The target was a pseudouridine synthase from Betaproteobacteria.

Target sequence: MAEPIRLSKLMSERGLCSRRKADVLRGLAPAGRLDIDSQGLLVFTQDGRIAKHLIGADSEIEKEYLVRVAGSLDERNLARLNHGLTLDGAKLKPAKVSWQNQDQLRFILKEGKKRQIRRMCEMVGLKVLGLKRVRIGKVMLGDLPEGQWRYLREDERF

Starting antibody Fv, with VH and VL each numbered sequentially: VH: QVQLQQSGAELVRAGSSVKMSCKASGYTFTDQFMNWVKQRPGQGLEWIGYINPGDDRTSYNEKFKGKTTLTVDRSSSTAYMQLRSLTSEDAAVYFCARLVRKFSGDKGSALDSWGQGTTLTVSS VL: DIQMTQTTSSLSASLGDRVTISCRASQDIQNNLNWYQQKPDGTVKLLIYYAKELQSGVPSRFSGSGSGTDYSLTISNLEHEDIATYFCQQDYINPNTFGGGTKLEIK

The predicted pose of the binder on its target:
């Protein structure tokens, strides 16, 4: 009998994972977090190498978000979202920010300071109406329903 | 009650420009995006672009960049579309349509109110 | 650009019938799929948004289904007022794109 393989689970969730959902996620810890007022893809793993890759200080993994906003955004402030903002006294890494549609911005970040996207939007005069993480590295949220989870497939790598 | 009243039919020479209007009523004009859609005879619908009346931000389908200009007059709650350098390919019915967010929680948006359409005929 | 395909360009059906109109996207659009009705006089109205949600004031004999790339509009118990052309539309990624339309005629 082959040894059990390490398992990682993907979850579509609103806000922080509750303690009751910990039974479904037995033996796994979140590798990263979602703010209480955010939704989308969350990874659970017991593999420390995966966790370091996803949330370690040196991580270069892309995280992709769809952000519904209200307010005005001109070309200057869109450029500022891509490069040149400062949070907590430090210059942010360059981001990729573009309009997906009429009121939804697409953010791709290689960092995750506390409430980073919301604070970036505030700096340029935007109100965040909704924020959803849809990708971590090459792993997509896809059609995974809110509140549901699945195992990471063998062909998926962060 | 939401209404989008478009300007009347136009007959315009090839090579010239035309500007058509879409007067909105029954809602706060600056709260919702105004979209424009083209329909040639016997053909489907083609999205031209939109304007946010609150800040004049526009987005255009690449096919219509350089052909069209979208503007608004907030004081009259009226959206305008200008087409330039008209050719026979521009002969069509043009609609304005209001885009609204359907729900908090990302249930998307939709064109929930449409104008009656403005017919453009292009003469040689 | 996301291509929206309605392979059936016209349908003929009888009063009281149930018809289904299909719409396929060239990539996953995450249920950002709307259905519109264009009457013979040219007027257009929204029927279904977000793949399955019925617009206020639209009769319940209209319903939407599907996910991912494959979507459908179902009209039950056809009435004369349902003579129209039906368009699907994605607004997930600009540019917005429409299907080619399906013209419904009633015998």
């Amino acid at each position: 009998m082959a040894e059990p393989i390490r398992l990682s689970k993907l979850m579509s969730e609103r806000g922080l994972c509750s303690r009751r959902k910990a039974d479904v996620l037995r033996g796994l810890a979140p590798a990263g977090r979602l703010d209480i007022d955010s939704q989308g893809l969350l990874v659970f793993t017991q593999d420390g190498r995966i966790a370091k890759h996803l949330i370690g200080a040196d991580s270069e993994i892309e995280k992709e978000y769809l952000v519904r906003v209200a307010g005005s955004l001109d070309e200057r402030n869109l450029a500022r979202l891509n490069h040149g903002l400062t949070l907590d006294g430090a210059k942010l890494k360059p981001a990729k920010v573009s309009w997906q549609n009429q009121d939804q911005l697409r953010f791709i970040l290689k960092e995750g300071k506390k409430r980073q996207i919301r604070r970036m939007c505030e700096m340029v005069g935007l109100k965040v109406l909704g924020l959803k993480r849809v990708r971590i590295g090459k792993v997509m949220l896809g059609d995974l329903p809110e509140g549901q989870w699945r195992y990471l497939r063998e062909d998926e790598r962060f | 009650q939401v209404q989008l009243q478009q300007s009347g039919a136009e007959l315009v020479r090839a090579g010239s420009s035309v500007k058509m209007s879409c007067k909105a009523s029954g809602y706060t004009f600056t709260d919702q995006f105004m979209n424009w859609v083209k329909q040639r005879p016997g053909q489907g619908l083609e999205w031209i672009g939109y304007i946010n009346p609150g800040d004049d931000r526009t987005s255009y389908n690449e096919k219509f960049k350089g052909k069209t200009t979208l503007t608004v007059d907030r004081s009259s709650s009226t959206a305008y579309m200008q087409l330039r350098s008209l050719t026979s390919e521009d002969a069509a019915v043009y609609f304005c349509a209001r885009l609204v967010r359907k729900f908090s929680g990302d249930k998307g948006s939709a064109l929930d109110s449409w104008g009656q359409g403005t017919t453009l005929t292009v003469s040689s | 650009d996301i291509q929206m395909t309605q392979t059936t360009s016209s349908l003929s059906a009888s009063l009281g019938d149930r018809v289904t109109i299909s719409c396929r996207a060239s990539q996953d659009i995450q249920n950002n799929l709307n259905w519109y009705q264009q009457k013979p006089d040219g007027t257009v109205k929204l029927l279904i948004y977000y793949a399955k949600e019925l617009q206020s004031g639209v009769p319940s004999r209209f319903s939407g289904s599907g996910s991912g790339t494959d979507y459908s509009l179902t009209i039950s118990n056809l009435e004369h007022e349902d003579i129209a052309t039906y368009f699907c539309q994605q607004d997930y990624i600009n540019p917005n794109t429409f299907g080619g339309g399906t013209k419904l005629e009633i015998k």

All structures and effects on binding described here came from computational prediction, and none was measured.

## Mutant 1: VH position 55

VH Asp55→Glu reduced predicted binding relative to the starting design. In CDR-H2, the aspartate had rested against Ser72, in a loop of the target, and formed a hydrogen bond with it. Glutamate carries the same charge on a longer side chain and may have overshot this partner, although the mutant could not be placed reliably enough to tell. The starting design was retained.

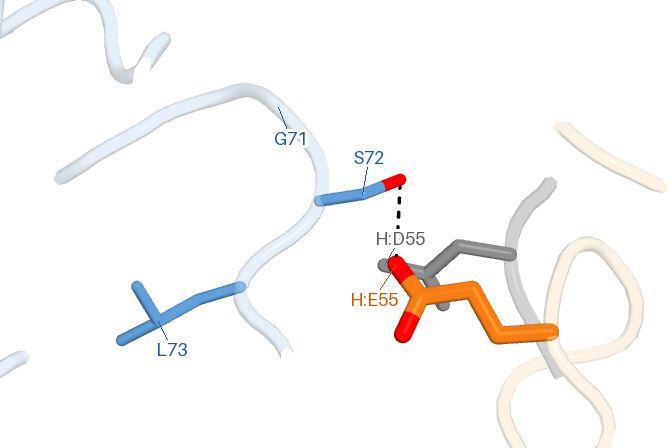
VH Asp55→Glu near target Gly71, Ser72 and Leu73, with the old side chain in gray, the new one in orange and target residues in blue. Throughout, dashed lines are the polar contacts of just the one model drawn; the discussion ignores those that don't recur across predictions.

## Mutant 2: VH position 108

With VH Gly108→Tyr, predicted affinity fell. This CDR-H3 glycine had only grazed target Arg68, and the mutant's position on the target was uncertain. An aromatic ring may have needed more room than was available, or the loop may have depended on the flexibility of glycine.

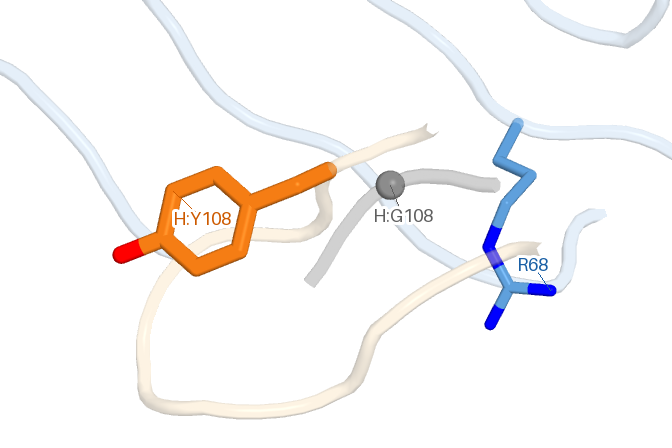
VH Gly108→Tyr beside target Arg68.

## Mutant 3: VH position 101

VH Arg101→Tyr gave a poorer predicted binder. The CDR-H3 arginine had lain against target Arg68, Asp103 and Leu129, formed a salt bridge with that aspartate and hydrogen-bonded to the backbone of target Val69. No dependable binding geometry emerged for the mutant. Tyrosine offers a surface for packing but no positive charge, so loss of the salt bridge was a plausible cause.

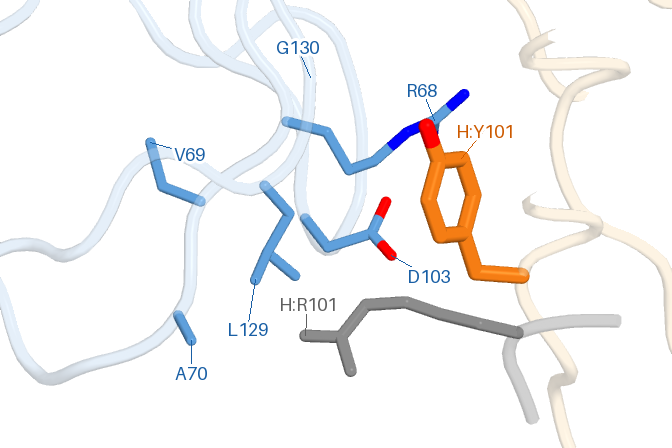
VH Arg101→Tyr among target Arg68, Val69, Ala70, Asp103, Leu129 and Gly130.

## Mutant 4: VH positions 99 and 101, VL position 92

Predicted binding was weaker with VH Leu99→Thr + VH Arg101→Ile + VL Tyr92→Thr. VH Leu99, in CDR-H3, had packed against target Gln102, while VL Tyr92, in CDR-L3, had contacted target Leu66 and made a backbone hydrogen bond to target Asn101. All three side chains became shorter and β-branched, and the charge that paired with target Asp103 was again removed. The new contacts were unresolved, and the effect could not be assigned to one replacement.

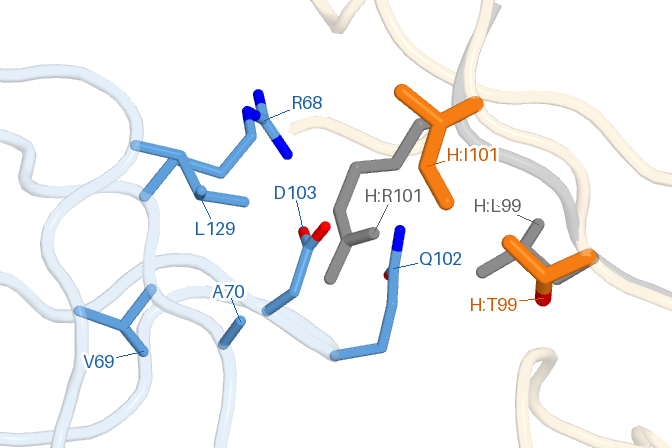
VH Arg101→Ile and VH Leu99→Thr, overlaid on the earlier design's pose, with target Arg68, Val69, Ala70, Gln102, Asp103 and Leu129.

## Mutant 5: VL positions 91, 92 and 94

The combination VL Asp91→Tyr + VL Tyr92→Asn + VL Asn94→Tyr lowered predicted affinity. In this stretch of CDR-L3, VL Asp91 had made only marginal contact with target Asn101, and VL Tyr92 had bonded to it through the backbone. VL Asn94 had packed against the same residue while sharing a main-chain hydrogen bond with target Gln100. New aromatic rings may have crowded this close approach, but the modelled complex was too uncertain to show it.

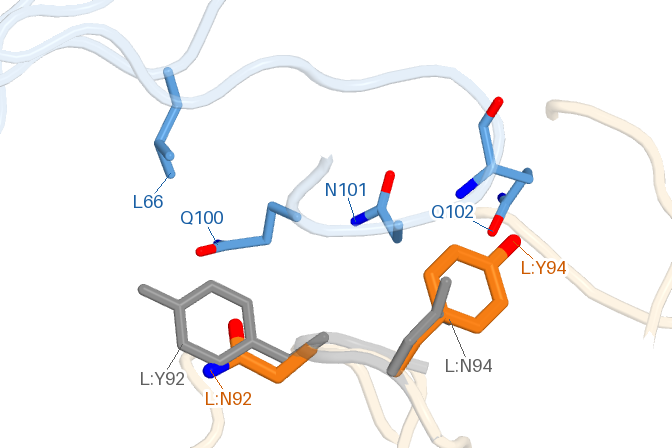
VL Tyr92→Asn and VL Asn94→Tyr, overlaid on the earlier design's pose, with target Leu66, Gln100, Asn101 and Gln102.

## Mutant 6: VH positions 50 and 108, VL position 92

VH Tyr50→Trp + VH Gly108→Ser + VL Tyr92→Met also reduced predicted binding. VH Tyr50, in CDR-H2, had packed against target Gln102 and hydrogen-bonded to its backbone; tryptophan is bulkier and lacks the hydroxyl. The other replacements altered the glycine near target Arg68 and the ring on target Leu66. Any of them could have contributed, and no reliable pose was obtained. The starting sequence was still the best design so far.

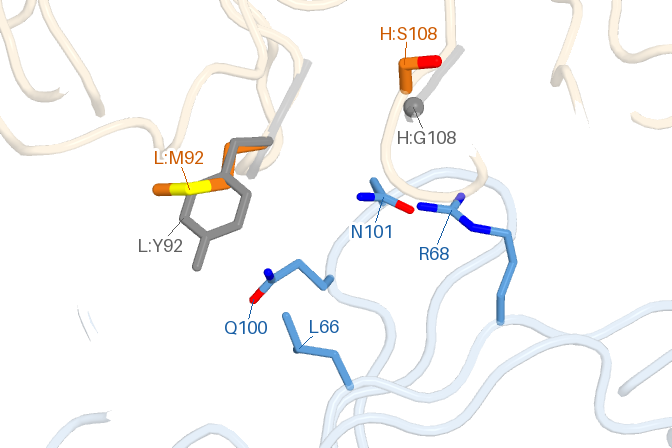
VL Tyr92→Met and VH Gly108→Ser, overlaid on the earlier design's pose, with target Leu66, Arg68, Gln100 and Asn101.

## Mutant 7: VH position 99

VH Leu99→Tyr improved predicted binding. Leucine had contacted only target Gln102, whereas tyrosine packed against both that residue and target Asp103, and hydrogen-bonded to the latter. A broad ring tipped with a hydroxyl presumably suited this polar loop better than an aliphatic side chain. The gain came despite the loss of hydrogen bonds from VH Tyr50 to the target Gln102 backbone and from VH Asp55 to target Ser72. This mutant became the best design so far.

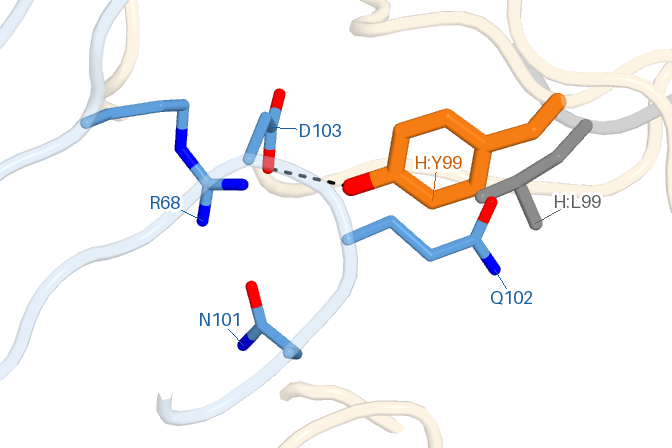
VH Leu99→Tyr near target Arg68, Asn101, Gln102 and Asp103.

## Mutant 8: VH position 99

Predicted affinity fell sharply with VH Tyr99→Gln, and the antibody could no longer be positioned with confidence. Glutamine can form hydrogen bonds, but it is flexible and lacks the ring that had lain against target Gln102 and Asp103. Polarity alone therefore seemed insufficient here, and the size and rigidity of tyrosine probably mattered. Tyrosine was kept.

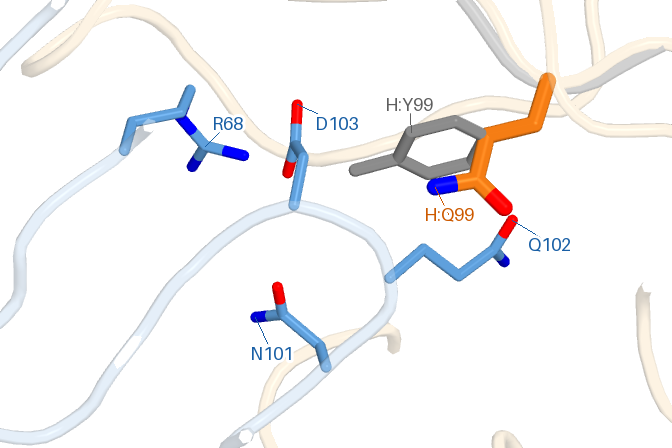
VH Tyr99→Gln, overlaid on the earlier design's pose, with target Arg68, Asn101, Gln102 and Asp103.

## Mutant 9: VL position 92

On its own, VL Tyr92→Asn left predicted binding essentially unchanged. Packing against target Leu66 disappeared, but the backbone hydrogen bonds to target Gln100 and Asn101 survived, suggesting that the main chain did much of the work at this position. Elsewhere, VH Asp55 regained its bond to target Ser72, while VH Arg101 lost contact with target Leu129 and VL Gln30 lost its bond to the target Gly142 backbone. The replacement was not adopted.

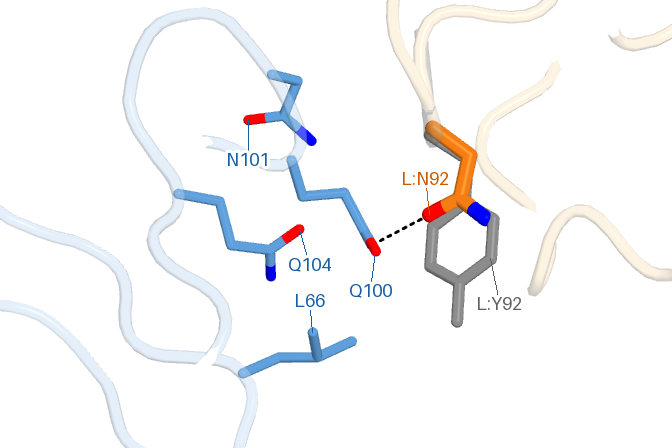
VL Tyr92→Asn near target Leu66, Gln100, Asn101 and Gln104.

## Mutant 10: VH position 33

VH Phe33→Asn produced a much better predicted binder. The CDR-H1 phenylalanine had simply packed against target Gln102, whereas asparagine hydrogen-bonded to it, and a further bond to that glutamine appeared from VL Asn96. A glutamine amide both donates and accepts hydrogen bonds, so exchanging a nonpolar ring for a small amide probably satisfied it more fully. VH Arg57 lost its bond to the target Gln102 backbone, and VL Tyr92 its packing on target Leu66. The mutant, which also carried VH Tyr99, became the best design so far.

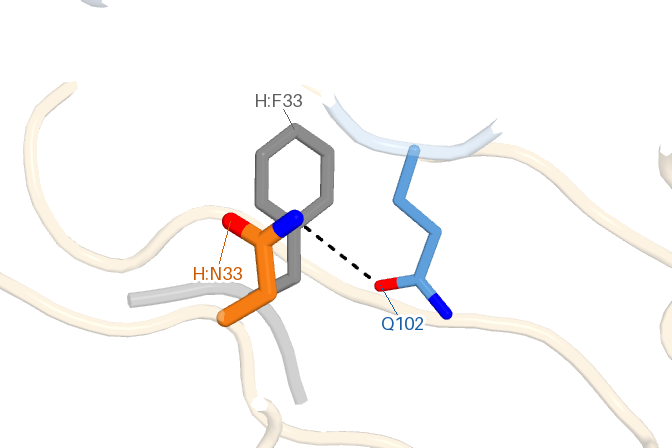
VH Phe33→Asn beside target Gln102.

## Mutant 11: VH position 106, VL positions 52 and 94

Predicted affinity stayed about level with VH Asp106→Gly + VL Lys52→Ser + VL Asn94→Asp. The slight contact of VH Asp106, in CDR-H3, with target Arg14 and Gln39 vanished. VL position 52, in CDR-L2, had no consistent contact in either form, and VL Asp94 preserved the contacts of the asparagine.

The surroundings shifted nonetheless. VL Tyr92 returned to target Leu66, but VH Lys107 approached the like-charged target Arg14. Hydrogen bonds were lost from VH Arg101 to target Val69, from the VH Gly105 backbone to target Arg68 and from VL Asn96 to target Gln102. These changes had no evident net effect, and none of the replacements was carried forward.

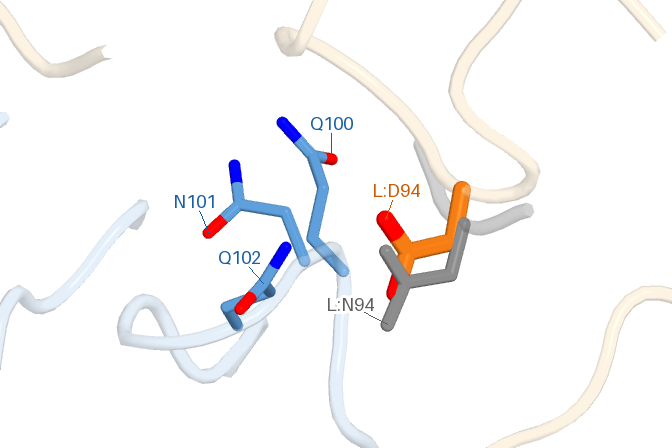
VL Asn94→Asp near target Gln100, Asn101 and Gln102.

## Mutant 12: VH positions 35, 52 and 104

VH Asn35→Asp + VH Asn52→Asp + VH Ser104→Ala made predicted binding far weaker. Position 35, in CDR-H1, still hydrogen-bonded to target Gln102. VH position 52 lost its faint contact with target Gly71, and VH position 104 still brushed target Arg68 but no longer target Leu129. Packing was also lost between VH Asp55 and target Ser72, VH Arg57 and target Trp99, and VH Arg101 and target Arg68. Placing new negative charges at the interface, one beside a neutral glutamine, may have been costly, but no replacement was tested separately.

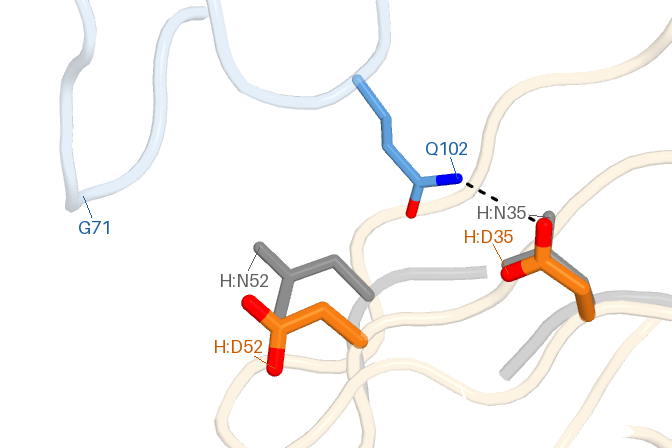
VH Asn35→Asp and VH Asn52→Asp with target Gly71 and Gln102.

## Mutant 13: VH position 106

Predicted binding was reduced by VH Asp106→Trp. Where aspartate had only skimmed target Arg14 and Gln39, tryptophan packed against the glutamine, but the bond from VL Asn96 to target Gln102 was lost. That bond had also disappeared in mutant 11 without a net penalty, so its loss was not a full explanation. Added bulk at this peripheral position evidently brought no benefit.

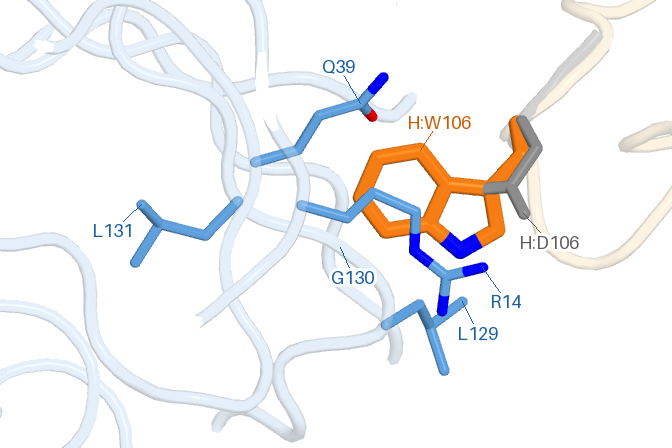
VH Asp106→Trp near target Arg14, Gln39, Leu129, Gly130 and Leu131.

## Mutant 14: VL position 92

VL Tyr92→Leu yielded a poorer predicted binder. The backbone bond to target Asn101 persisted, and VH Arg57 regained its bond to the target Gln102 backbone, but the bonds from VH Arg101 to target Val69 and from VL Asn96 to target Gln102 were lost. Since asparagine had been tolerated here in an earlier background, removal of the ring was unlikely to be the whole cause. A purely nonpolar side chain may have suited the site less well, though the local contacts did not show why.

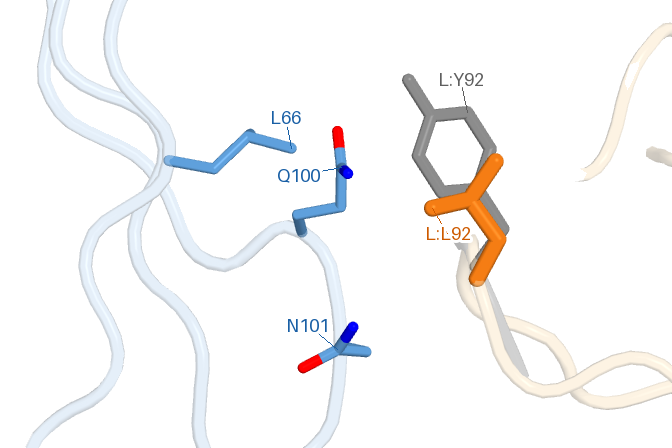
VL Tyr92→Leu near target Leu66, Gln100 and Asn101.

## Mutant 15: VH positions 54 and 103, VL position 91

With VH Gly54→Lys + VH Phe103→Glu + VL Asp91→Val, predicted affinity rose. VH Lys54, in CDR-H2, made a slight new contact with target Ser72, while VH position 103, in CDR-H3, had no steady contact before or after. VL Val91 kept the backbone hydrogen bond that aspartate had made to target Asn101.

Elsewhere, VH Arg57 recovered its bond to the target Gln102 backbone and VL Tyr92 its packing on target Leu66, although VH Arg101 lost its bond to target Val69. The benefit may have been indirect, arising from loop shape or charge distribution, and could not be credited to one replacement. All three were carried into the best design so far.

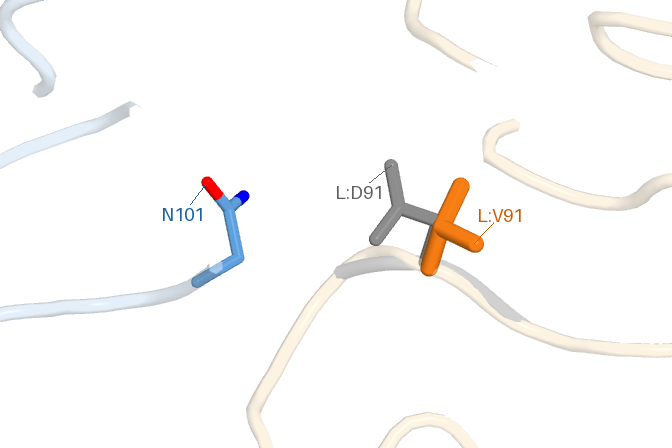
VL Asp91→Val beside target Asn101.

## Mutant 16: VH position 50

VH Tyr50→Leu weakened predicted binding. Leucine still packed against target Gln102, but the CDR-H3 contacts rearranged. VH Tyr99 regained a hydrogen bond to target Asp103, and VH Asp106 gained packing and a salt bridge with target Arg68, whereas VH Arg101 lost both its packing and its salt bridge with target Asp103. The new interactions apparently did not compensate, consistent with the importance of that arginine. VH Tyr50 was retained.

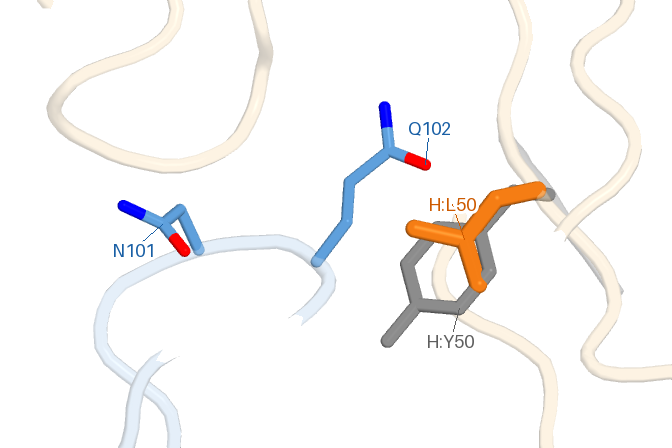
VH Tyr50→Leu near target Asn101 and Gln102.

## Mutant 17: VL position 94

VL Asn94→Asp, now made alone, left predicted binding about the same. Aspartate preserved both the main-chain hydrogen bond with target Gln100 and the packing against target Asn101. The two side chains are similar in shape, and the added charge seemed to matter little. The replacement was not adopted.

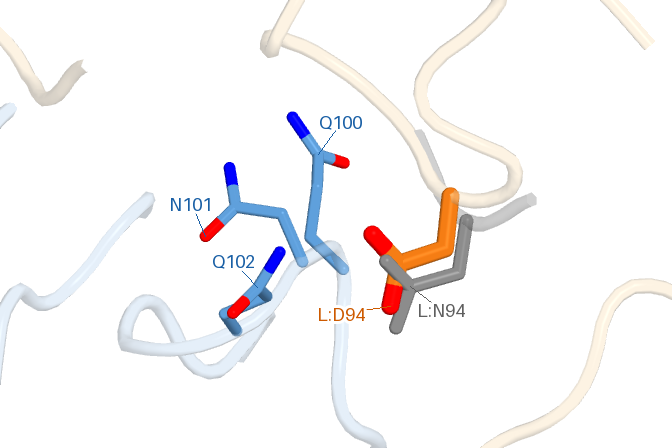
VL Asn94→Asp with target Gln100, Asn101 and Gln102.

## The final design and the target's preferences

The best design overall was mutant 15, which differed from the start by VH Phe33→Asn + VH Gly54→Lys + VH Leu99→Tyr + VH Phe103→Glu + VL Asp91→Val. Its predicted binding was far stronger than that of the starting design, and its interface was modelled with moderate confidence.

Final sequences: VH: QVQLQQSGAELVRAGSSVKMSCKASGYTFTDQNMNWVKQRPGQGLEWIGYINPKDDRTSYNEKFKGKTTLTVDRSSSTAYMQLRSLTSEDAAVYFCARYVRKESGDKGSALDSWGQGTTLTVSS VL: DIQMTQTTSSLSASLGDRVTISCRASQDIQNNLNWYQQKPDGTVKLLIYYAKELQSGVPSRFSGSGSGTDYSLTISNLEHEDIATYFCQQVYINPNTFGGGTKLEIK

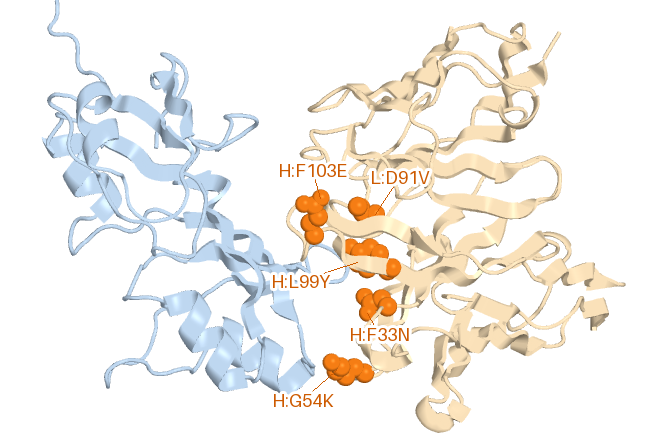
The whole final complex, with the target in pale blue, the antibody in pale orange and the side chains that differ from the start as orange spheres.

The predictions favored an interface centered on the target loop from Gln100 to Asp103. Target Gln102 was best served by small neutral amides at VH Asn33, VH Asn35 and VL Asn96, together with aromatic packing from VH Tyr50 and VH Tyr99. The latter no longer bonded to target Asp103 in the final model, which suggested that its ring was the more lasting contribution. A long, positively charged side chain was favored at VH position 101, where arginine paired with target Asp103 and lay against target Arg68 and Leu129.

VL residues 91, 92 and 94 held target Gln100 and Asn101 largely through backbone hydrogen bonds, supported by packing from VL Ile93. This stretch tolerated asparagine at 92 and aspartate at 94. Around this core, VH Asp55 met target Ser72 and the backbone of target Leu73, VH Arg57 packed on target Trp99 and bonded to the target Gln102 backbone, and VL Gln30 reached the backbone of target Gly142.

The predictions disfavored replacing VH Arg101 with tyrosine, exchanging the ring at VH position 50 for leucine or that at VH position 99 for glutamine, and lengthening VH Asp55. They also went against large aromatics at VH positions 106 and 108 and leucine at VL position 92. More tentatively, because these were tested only in combination, they argued against new acidic residues at VH positions 35 and 52 and new rings at VL positions 91 and 94.